Scientist: The target is a nitroreductase from a Saprospiraceae bacterium: MHPVSEIIRKRRAVFEGAFTGGEIPQAILNEILENANWAPTHKLTEPWRFILYSGEARQELSEIVGGAFKKFTPEDAFSEIKWRKIAQKPLQASATIVLLMQRDPKASLPEWEEEAAVACAIQNMWLTCAAYHIGAYWSSPGFLVNHGRELFDLPEGQSLLGLLYMGTVADDYWPTGERGDWQDKVVFRR
The starting design is a 65-residue minibinder: QEDDEDALAEVDSIEQLAEQALYESGGDQKKAIKKLKKAAKFLSSAKAKKLAKELIEYYEEEFEQ

Computed backbone of the complex, before any changes:
């Protein structure tokens, strides 16, 4: 099996409960972001944009995320324990990437193509995390995604696709996964 | 208040059981939620049971994404 297949099949959502609180070296964070920039796009519009939160800046993100939950959740759906859990996630992560899409100002492509390109960039980052034994998952709750322009002061044409939480995990921990039969999703033409 | 702190401490304890189940099962989210639900039945107060129900809802919503 090709080494790239091993990494693709290793990649999993790894949630904050498994994070050990270690630091991710800046050189590895830089490689994660660089690999995102190698994602393909039609016409090379490169619509991905990122904000990296790490170190002490994680407190700022905790306040943004917790504040967003409190502000945008109806009173009858609000829960203090959910609020505590949500606000703690950035602090449990070693680093978090805010995942943004910048629409091409020429508007030469349908939006779904640029969204797909950002998803490719995110998958590159996720694969890089798996290769380094770094847990990660993509969180996209409505209380954040629907308000991203306000929460992060985004310029015109930018929108929020979620957060990539990243964290160190124990050396002997990695979740396994299952998939349905891939052959059920393929039609061969000869 | 201390009653609030006691209820939160009980819920934190059963959350640790769910996290351990997730770890031991290799990430089986349904087993972790099932463990949490079972442990919640034995909490000592109505307040702790209410908080545990809210925690279960958080995990159900989180794992659906």
């Amino acid at each position: 099996m090709h080494p790239v297949s091993e990494i693709i099949r290793k990649r999993r959502a790894v949630f904050e409960g498994a994070f050990t609180g270690g630091e991710i070296p800046q050189a590895i964070l830089n490689e994660i972001l660089e690999n995102a920039n190698w994602a393909p796009t039609h016409k090379l519009t490169e619509p991905w944009r990122f904000i990296l939160y790490s170190g002490e800046a994680r407190q700022e993100l905790s306040e943004i995320v917790g504040g967003a939950f409190k502000k945008f959740t109806p009173e009858d759906a609000f829960s203090e324990i959910k609020w505590r859990k949500i606000a703690q996630k950035p602090l449990q992560a070693s680093a978090t990437i805010v995942l943004l899409m910048q629409r091409d100002p020429k508007a030469s492509l349908p939006e779904w193509e640029e969204e797909a390109a950002v998803a490719c960039a995110i998958q590159n980052m996720w694969l890089t995390c798996a290769a380094y034994h770094i847990g990660a998952y993509w969180s996209s709750p409505g209380f954040l995604v629907n308000h991203g322009r306000e929460l992060f002061d985004l310029p015109e044409g930018q929108s929020l696709l979620g957060l990539l939480y990243m964290g160190t995990v124990a050396d002997d921990y990695w979740p396994t996964g299952e998939r349905g039969d891939w052959q059920d999703k393929v039609v061969f033409r000869r | 208040q201390e009653d609030d702190e006691d209820a939160l401490a009980e819920v934190d304890s059963i959350e640790q059981l769910a996290e351990q189940a997730l770890y031991e099962s290799g990430g089986d989210q349904k087993k972790a939620i099932k463990k949490l639900k079972k442990a919640a039945k034995f909490l000592s107060s109505a307040k702790a049971k209410k908080l545990a129900k809210e925690l279960i809802e958080y995990y159900e919503e989180e794992f659906e994404q």
Where do they meet?

Colleague: Binder helices 1 and 3 face a lysine-rich stretch of the target, Ser79 to Lys89. The binder also reaches target Phe15, Glu16 and the loop around Tyr173. All structures and binding outcomes here are computed, with none measured in the laboratory.

Scientist: The first step puts phenylalanine in place of Glu19 in binder helix 1. What happens?

Colleague: Predicted binding is about the same, so the starting design remains the incumbent, the best so far. Glutamate grazed target Lys85, whereas the ring rests on target Gly17. Binder Val11 and Tyr58 gain contacts, but binder Glu61 loses its salt bridge to target Lys82, perhaps offsetting them.

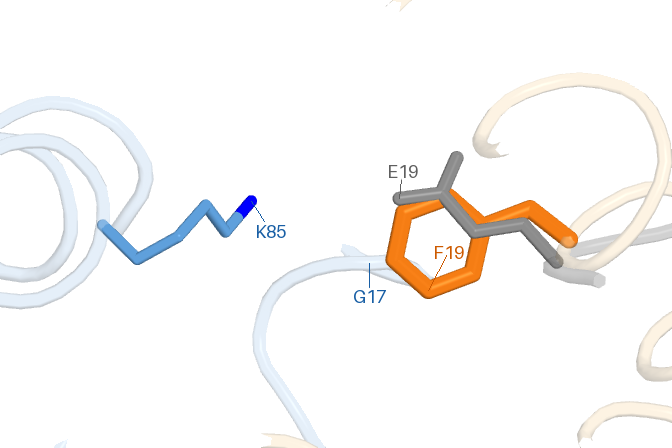
Phenylalanine (orange) in place of Glu19 (gray), with target Gly17 and Lys85 (blue). The close-ups each come from a single predicted structure, whose polar contacts are dashed; the discussion ignores those that don't recur across predictions.

Scientist: What about glutamine in place of Glu15, arginine in place of Glu57 and leucine in place of Gln65?

Colleague: That variant is predicted to bind far worse, and has no reliable placement. Binder Gln65 was peripheral, but the glutamates paired with target Lys85 and Lys82. Losing those charge pairs is a plausible cause.

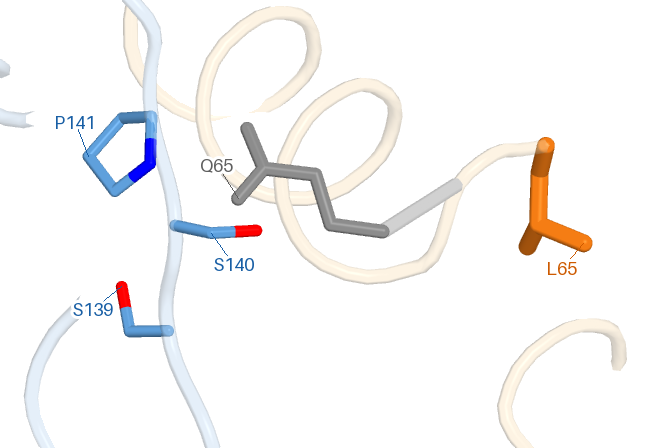
Leucine in place of Gln65, overlaid on the earlier pose, with target Ser139, Ser140 and Pro141.

Scientist: And lysine in place of Glu19, with arginine in place of Glu54 in helix 3?

Colleague: The pair is expected to reduce affinity. Binder Glu54 hydrogen-bonded to target Ser79, and the new contacts are uncertain. Added positive charge probably suits this basic patch poorly.

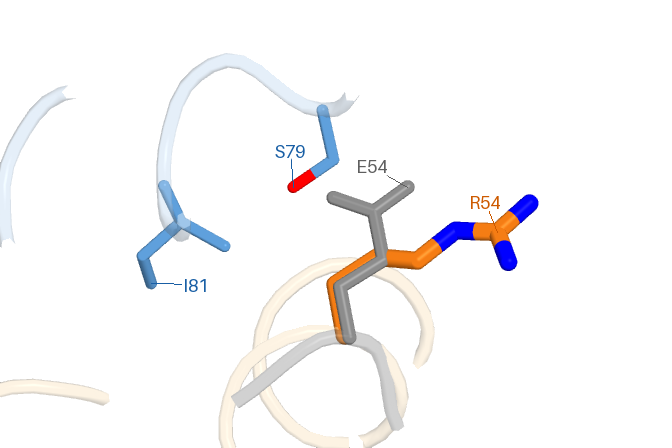
Arginine in place of Glu54, with target Ser79 and Ile81.

Scientist: Serine in place of Glu19, serine in place of Tyr58 and arginine in place of Glu62?

Colleague: By the model, this is much less likely to bind, and its position is unresolved. Binder Tyr58 lay against target Lys85 and hydrogen-bonded to Glu16, a span serine probably cannot cover. Arginine may also repel target Lys89, the glutamate's former partner.

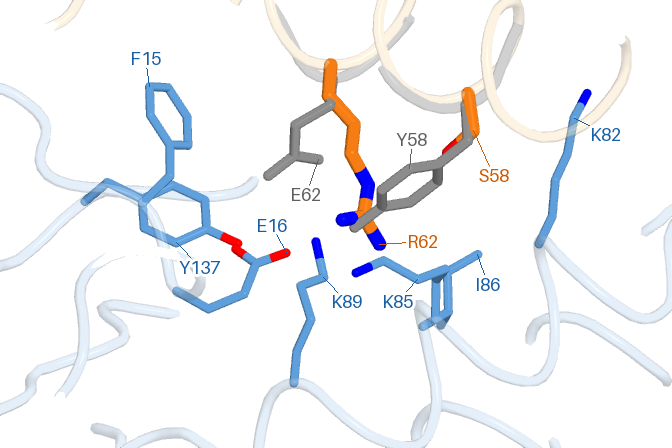
Arginine in place of Glu62 and serine in place of Tyr58, overlaid on the earlier pose, with target Phe15, Glu16, Lys85 and Lys89.

Scientist: How about arginine in place of Gly26, in a loop, and phenylalanine in place of Tyr59?

Colleague: Expected affinity hardly moves, and the incumbent stays. Arginine keeps glycine's backbone hydrogen bond to target Thr176 and adds one to the backbone of Trp174, without evident benefit. Either ring at binder position 59 only brushes target Lys85.

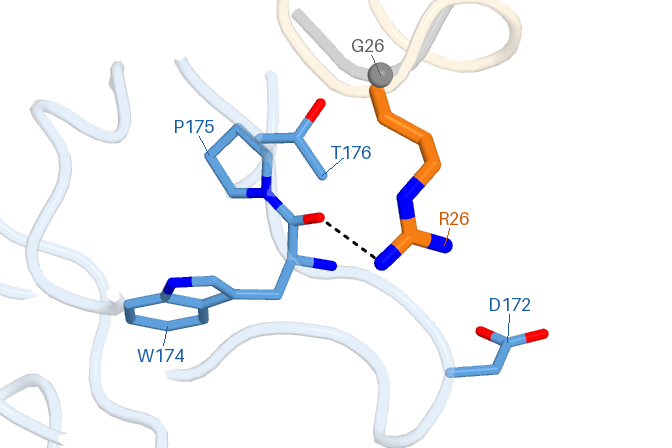
Arginine in place of Gly26, with target Trp174 and Thr176.

Scientist: Glycine in place of Glu19, valine in place of Leu51 and aspartate in place of Glu57?

Colleague: Binding is predicted to be worse, with no dependable arrangement to inspect. Glycine may destabilize helix 1, valine may fall short of target Ile81, which leucine only skimmed, and aspartate may strain the salt bridge to target Lys82. Their effects cannot be separated.

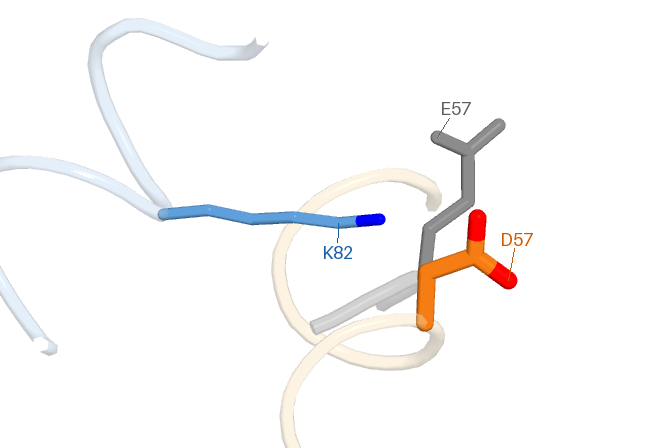
Aspartate in place of Glu57, with target Lys82.

Scientist: What comes of aspartate in place of Glu15 and glutamate in place of Leu55?

Colleague: They are expected to reduce affinity sharply, and the binder finds no clear seat. Binder Glu15 paired with target Lys85, while the leucine nestled against target Ile81 and Lys85. Putting a charge into that nonpolar contact is probably costly.

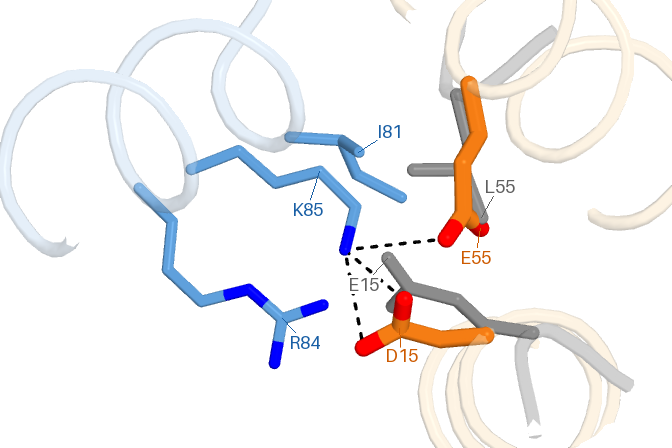
Glutamate in place of Leu55 and aspartate in place of Glu15, with target Ile81, Arg84 and Lys85.

Scientist: Glutamate in place of Asp12, tyrosine in place of Glu57 and glutamate in place of Tyr58?

Colleague: The model makes this far less likely to bind, leaving its geometry uncertain. The original acids formed salt bridges with target Arg84 and Lys82. Tyrosine cannot form the latter, and binder position 58 loses its ring against target Lys85, so several losses may combine.

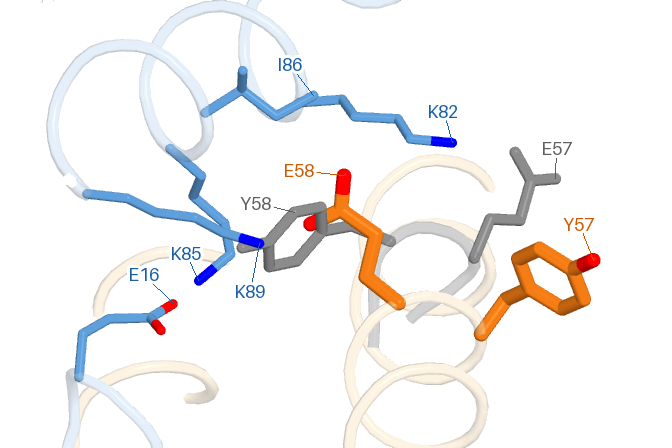
Glutamate in place of Tyr58 and tyrosine in place of Glu57, with target Glu16, Lys82 and Lys85.

Scientist: And histidine in place of Tyr23 in helix 1, with methionine in place of Leu51 in helix 3?

Colleague: This design is predicted to bind better and becomes the incumbent. The contacts do not explain why. Tyrosine hydrogen-bonded to target Asp172 and leaned on Tyr173, both of which histidine merely grazes. Methionine, like leucine, scarcely reaches target Ile81, and binder Gly26 loses its bond to target Thr176.

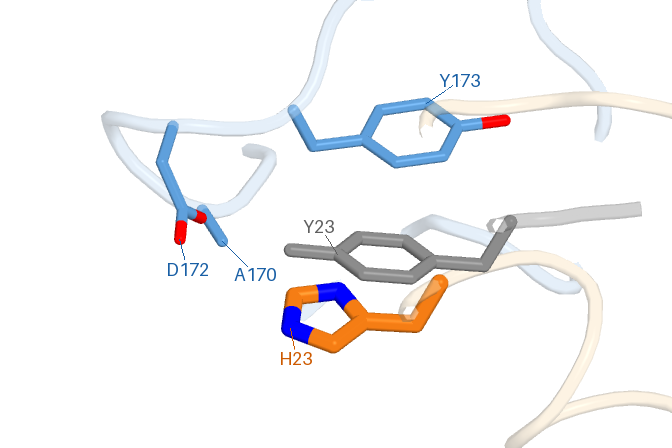
Histidine in place of Tyr23, with target Ala170, Asp172 and Tyr173.

Scientist: What does leucine in place of Glu62 do in helix 3?

Colleague: It leaves predicted binding about level, so it is not kept. Leucine retains contact with target Phe15, adds Tyr137 and removes a like charge near Glu16. However, binder Gln29 loses contact with target Phe15, which may cancel the benefit.

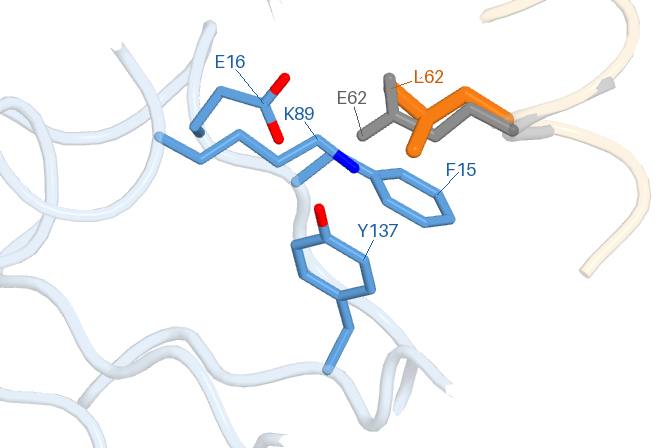
Leucine in place of Glu62, with target Phe15, Glu16 and Tyr137.

Scientist: Suppose leucine in place of Glu62 comes with aspartate in place of Glu15 and valine in place of Ala39?

Colleague: No real change in affinity is expected, and the incumbent holds. Leucine makes the same trade, aspartate preserves the salt bridge to target Lys85, and valine, in helix 2, has no steady partner. Binder Glu19 also pairs with that lysine, to no apparent advantage.

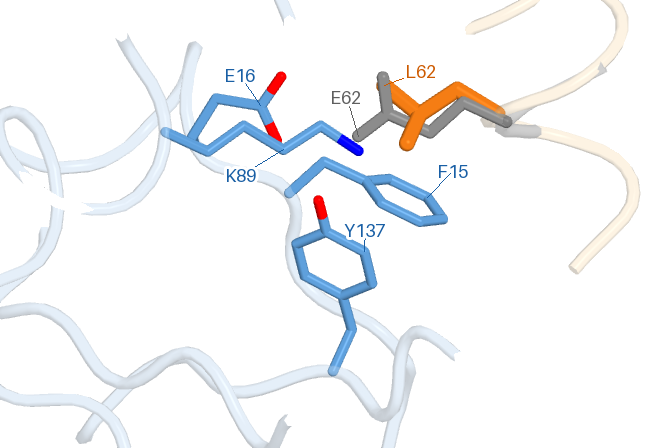
Leucine in place of Glu62, with target Phe15, Lys89 and Tyr137.

Scientist: And histidine in place of Asp4, glutamine in place of Ala32 and leucine in place of Glu62?

Colleague: Together they are expected to enhance affinity, and all are carried forward. In helix 1, histidine hydrogen-bonds to target Glu80, where aspartate had no lasting contact. Leucine again meets target Phe15 and Tyr137, while glutamine stays off the interface. Binder His23 now bonds to the backbone of target Gly17 and rests on Ala18. Since leucine alone was neutral, the gain seems to need at least one companion.

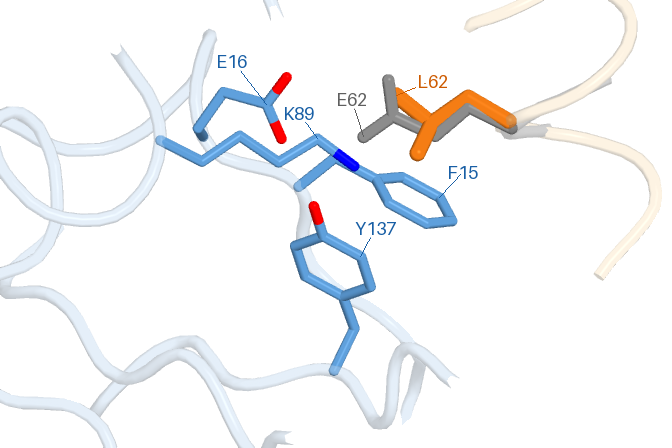
Leucine in place of Glu62, with target Phe15, Glu16, Lys89 and Tyr137.

Scientist: What about tyrosine in place of Leu62?

Colleague: It is predicted to bind worse, so leucine stays. Tyrosine keeps leucine's partners, reaches target Lys89 and hydrogen-bonds to Glu16. The added contacts do not explain the decline, though the larger ring may fit awkwardly.

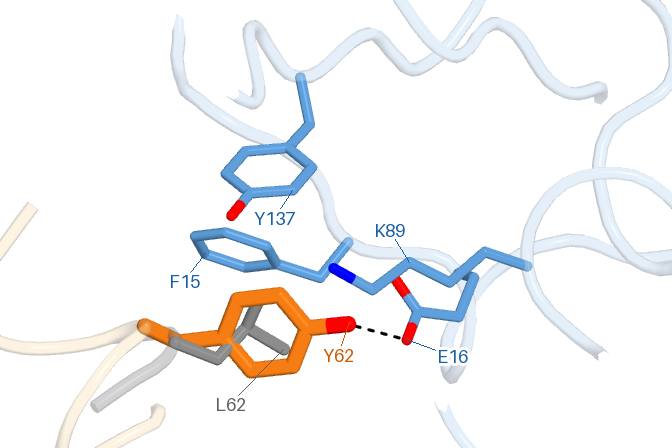
Tyrosine in place of Leu62, with target Phe15, Glu16, Lys89 and Tyr137.

Scientist: Aspartate in place of Glu54?

Colleague: By the model, it is about as likely to bind, and glutamate remains. Both acids touch and hydrogen-bond to target Ser79, suggesting that either length serves.

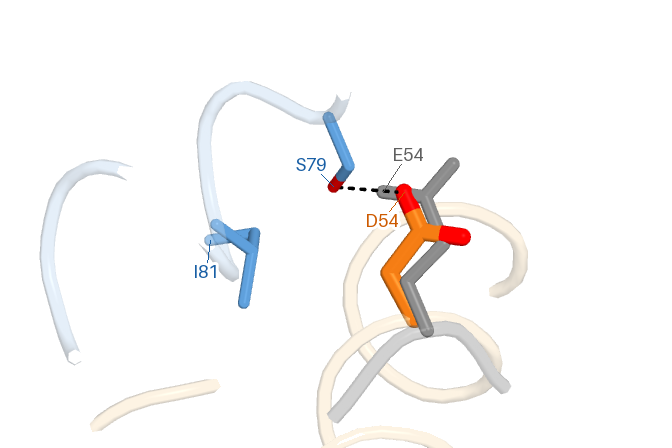
Aspartate in place of Glu54, with target Ser79 and Ile81.

Scientist: Serine in place of Met51?

Colleague: This substitution is expected to reduce affinity and is dropped. In the incumbent, methionine now sits against target Ile81. Serine does too, but a small polar group probably covers that hydrophobic side chain less well.

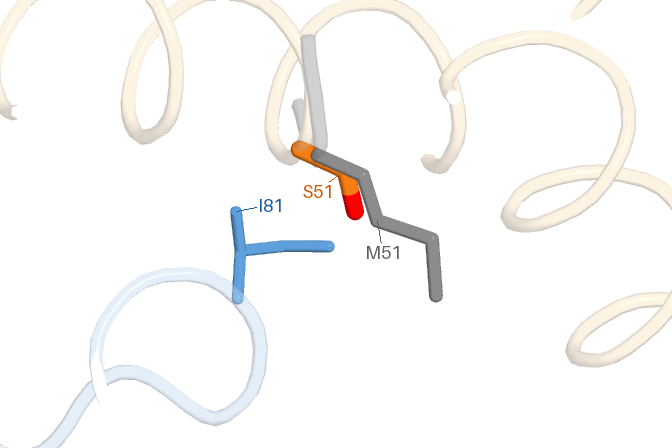
Serine in place of Met51, with target Ile81.

Scientist: How does leucine in place of Glu19 fare?

Colleague: Better binding is predicted, making this the incumbent. Both residues lie against target Gly17, but leucine may do so without the cost of stripping water from a charge. Binder Gly26 gains a backbone bond to target Trp174, and binder Glu54 meets target Ile81. Phenylalanine here was neutral earlier, so shape or the surrounding substitutions probably matter too.

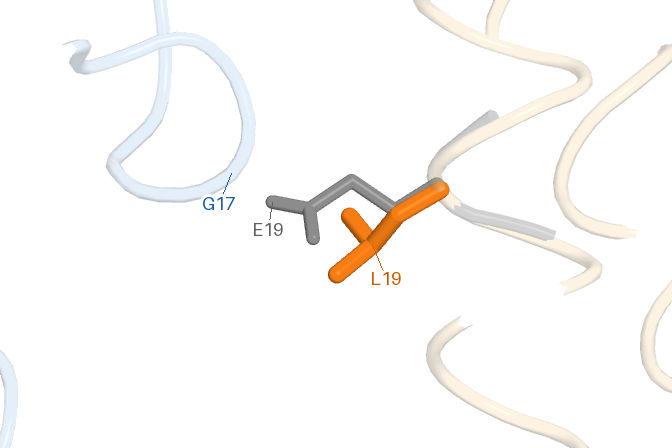
Leucine in place of Glu19, with target Gly17.

Scientist: And aspartate in place of Glu15, with asparagine in place of Gln29 in helix 2?

Colleague: This step makes the design more likely to bind, by the model, and both substitutions are kept. Aspartate maintains the salt bridge to target Lys85, asparagine largely withdraws from target Phe15, and binder Glu54 leaves target Ile81. These contacts offer no clear reason for the gain.

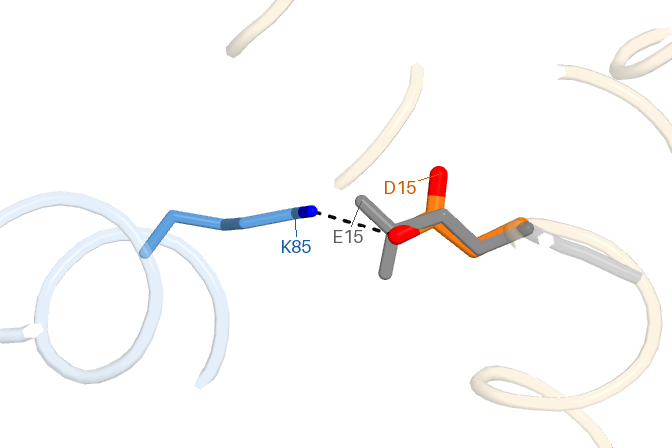
Aspartate in place of Glu15, with target Lys85.

Scientist: Which design is best overall?

Colleague: That incumbent, which is predicted to bind far better than the start and has a confidently modeled interface. It carries His4, Asp15, Leu19, His23, Asn29, Gln32, Met51 and Leu62: QEDHEDALAEVDSIDQLALQALHESGGDNKKQIKKLKKAAKFLSSAKAKKMAKELIEYYEELFEQ

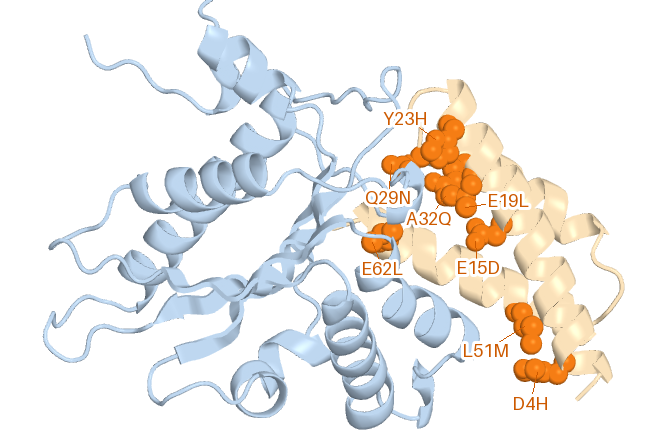
The final complex, with the target pale blue, the binder pale orange and side chains that differ from the start as orange spheres.

Scientist: So what does this target want from a binder?

Colleague: The predictions favor acids around a hydrophobic center. Acids at binder positions 15, 57 and 61 pair with target Lys85 and Lys82, and either acid at 54 suits target Ser79. Binder Met51 and Leu55 cover target Ile81, while binder Tyr58 lies along target Lys85 and Lys89 and bonds to Glu16.

Around these, the favored design has leucines at 19 and 62, facing target Gly17 and the Phe15 and Tyr137 rings respectively, plus hydrogen-bonding histidines at 4 and 23. Of those, only Leu19 shows a predicted gain on its own.

The predictions disfavor serine at binder position 51 and tyrosine at 62. From combined substitutions, they also argue against turning interface acids into bases, charging position 55 or removing the ring at 58. Extra contacts alone are a poor guide to predicted affinity.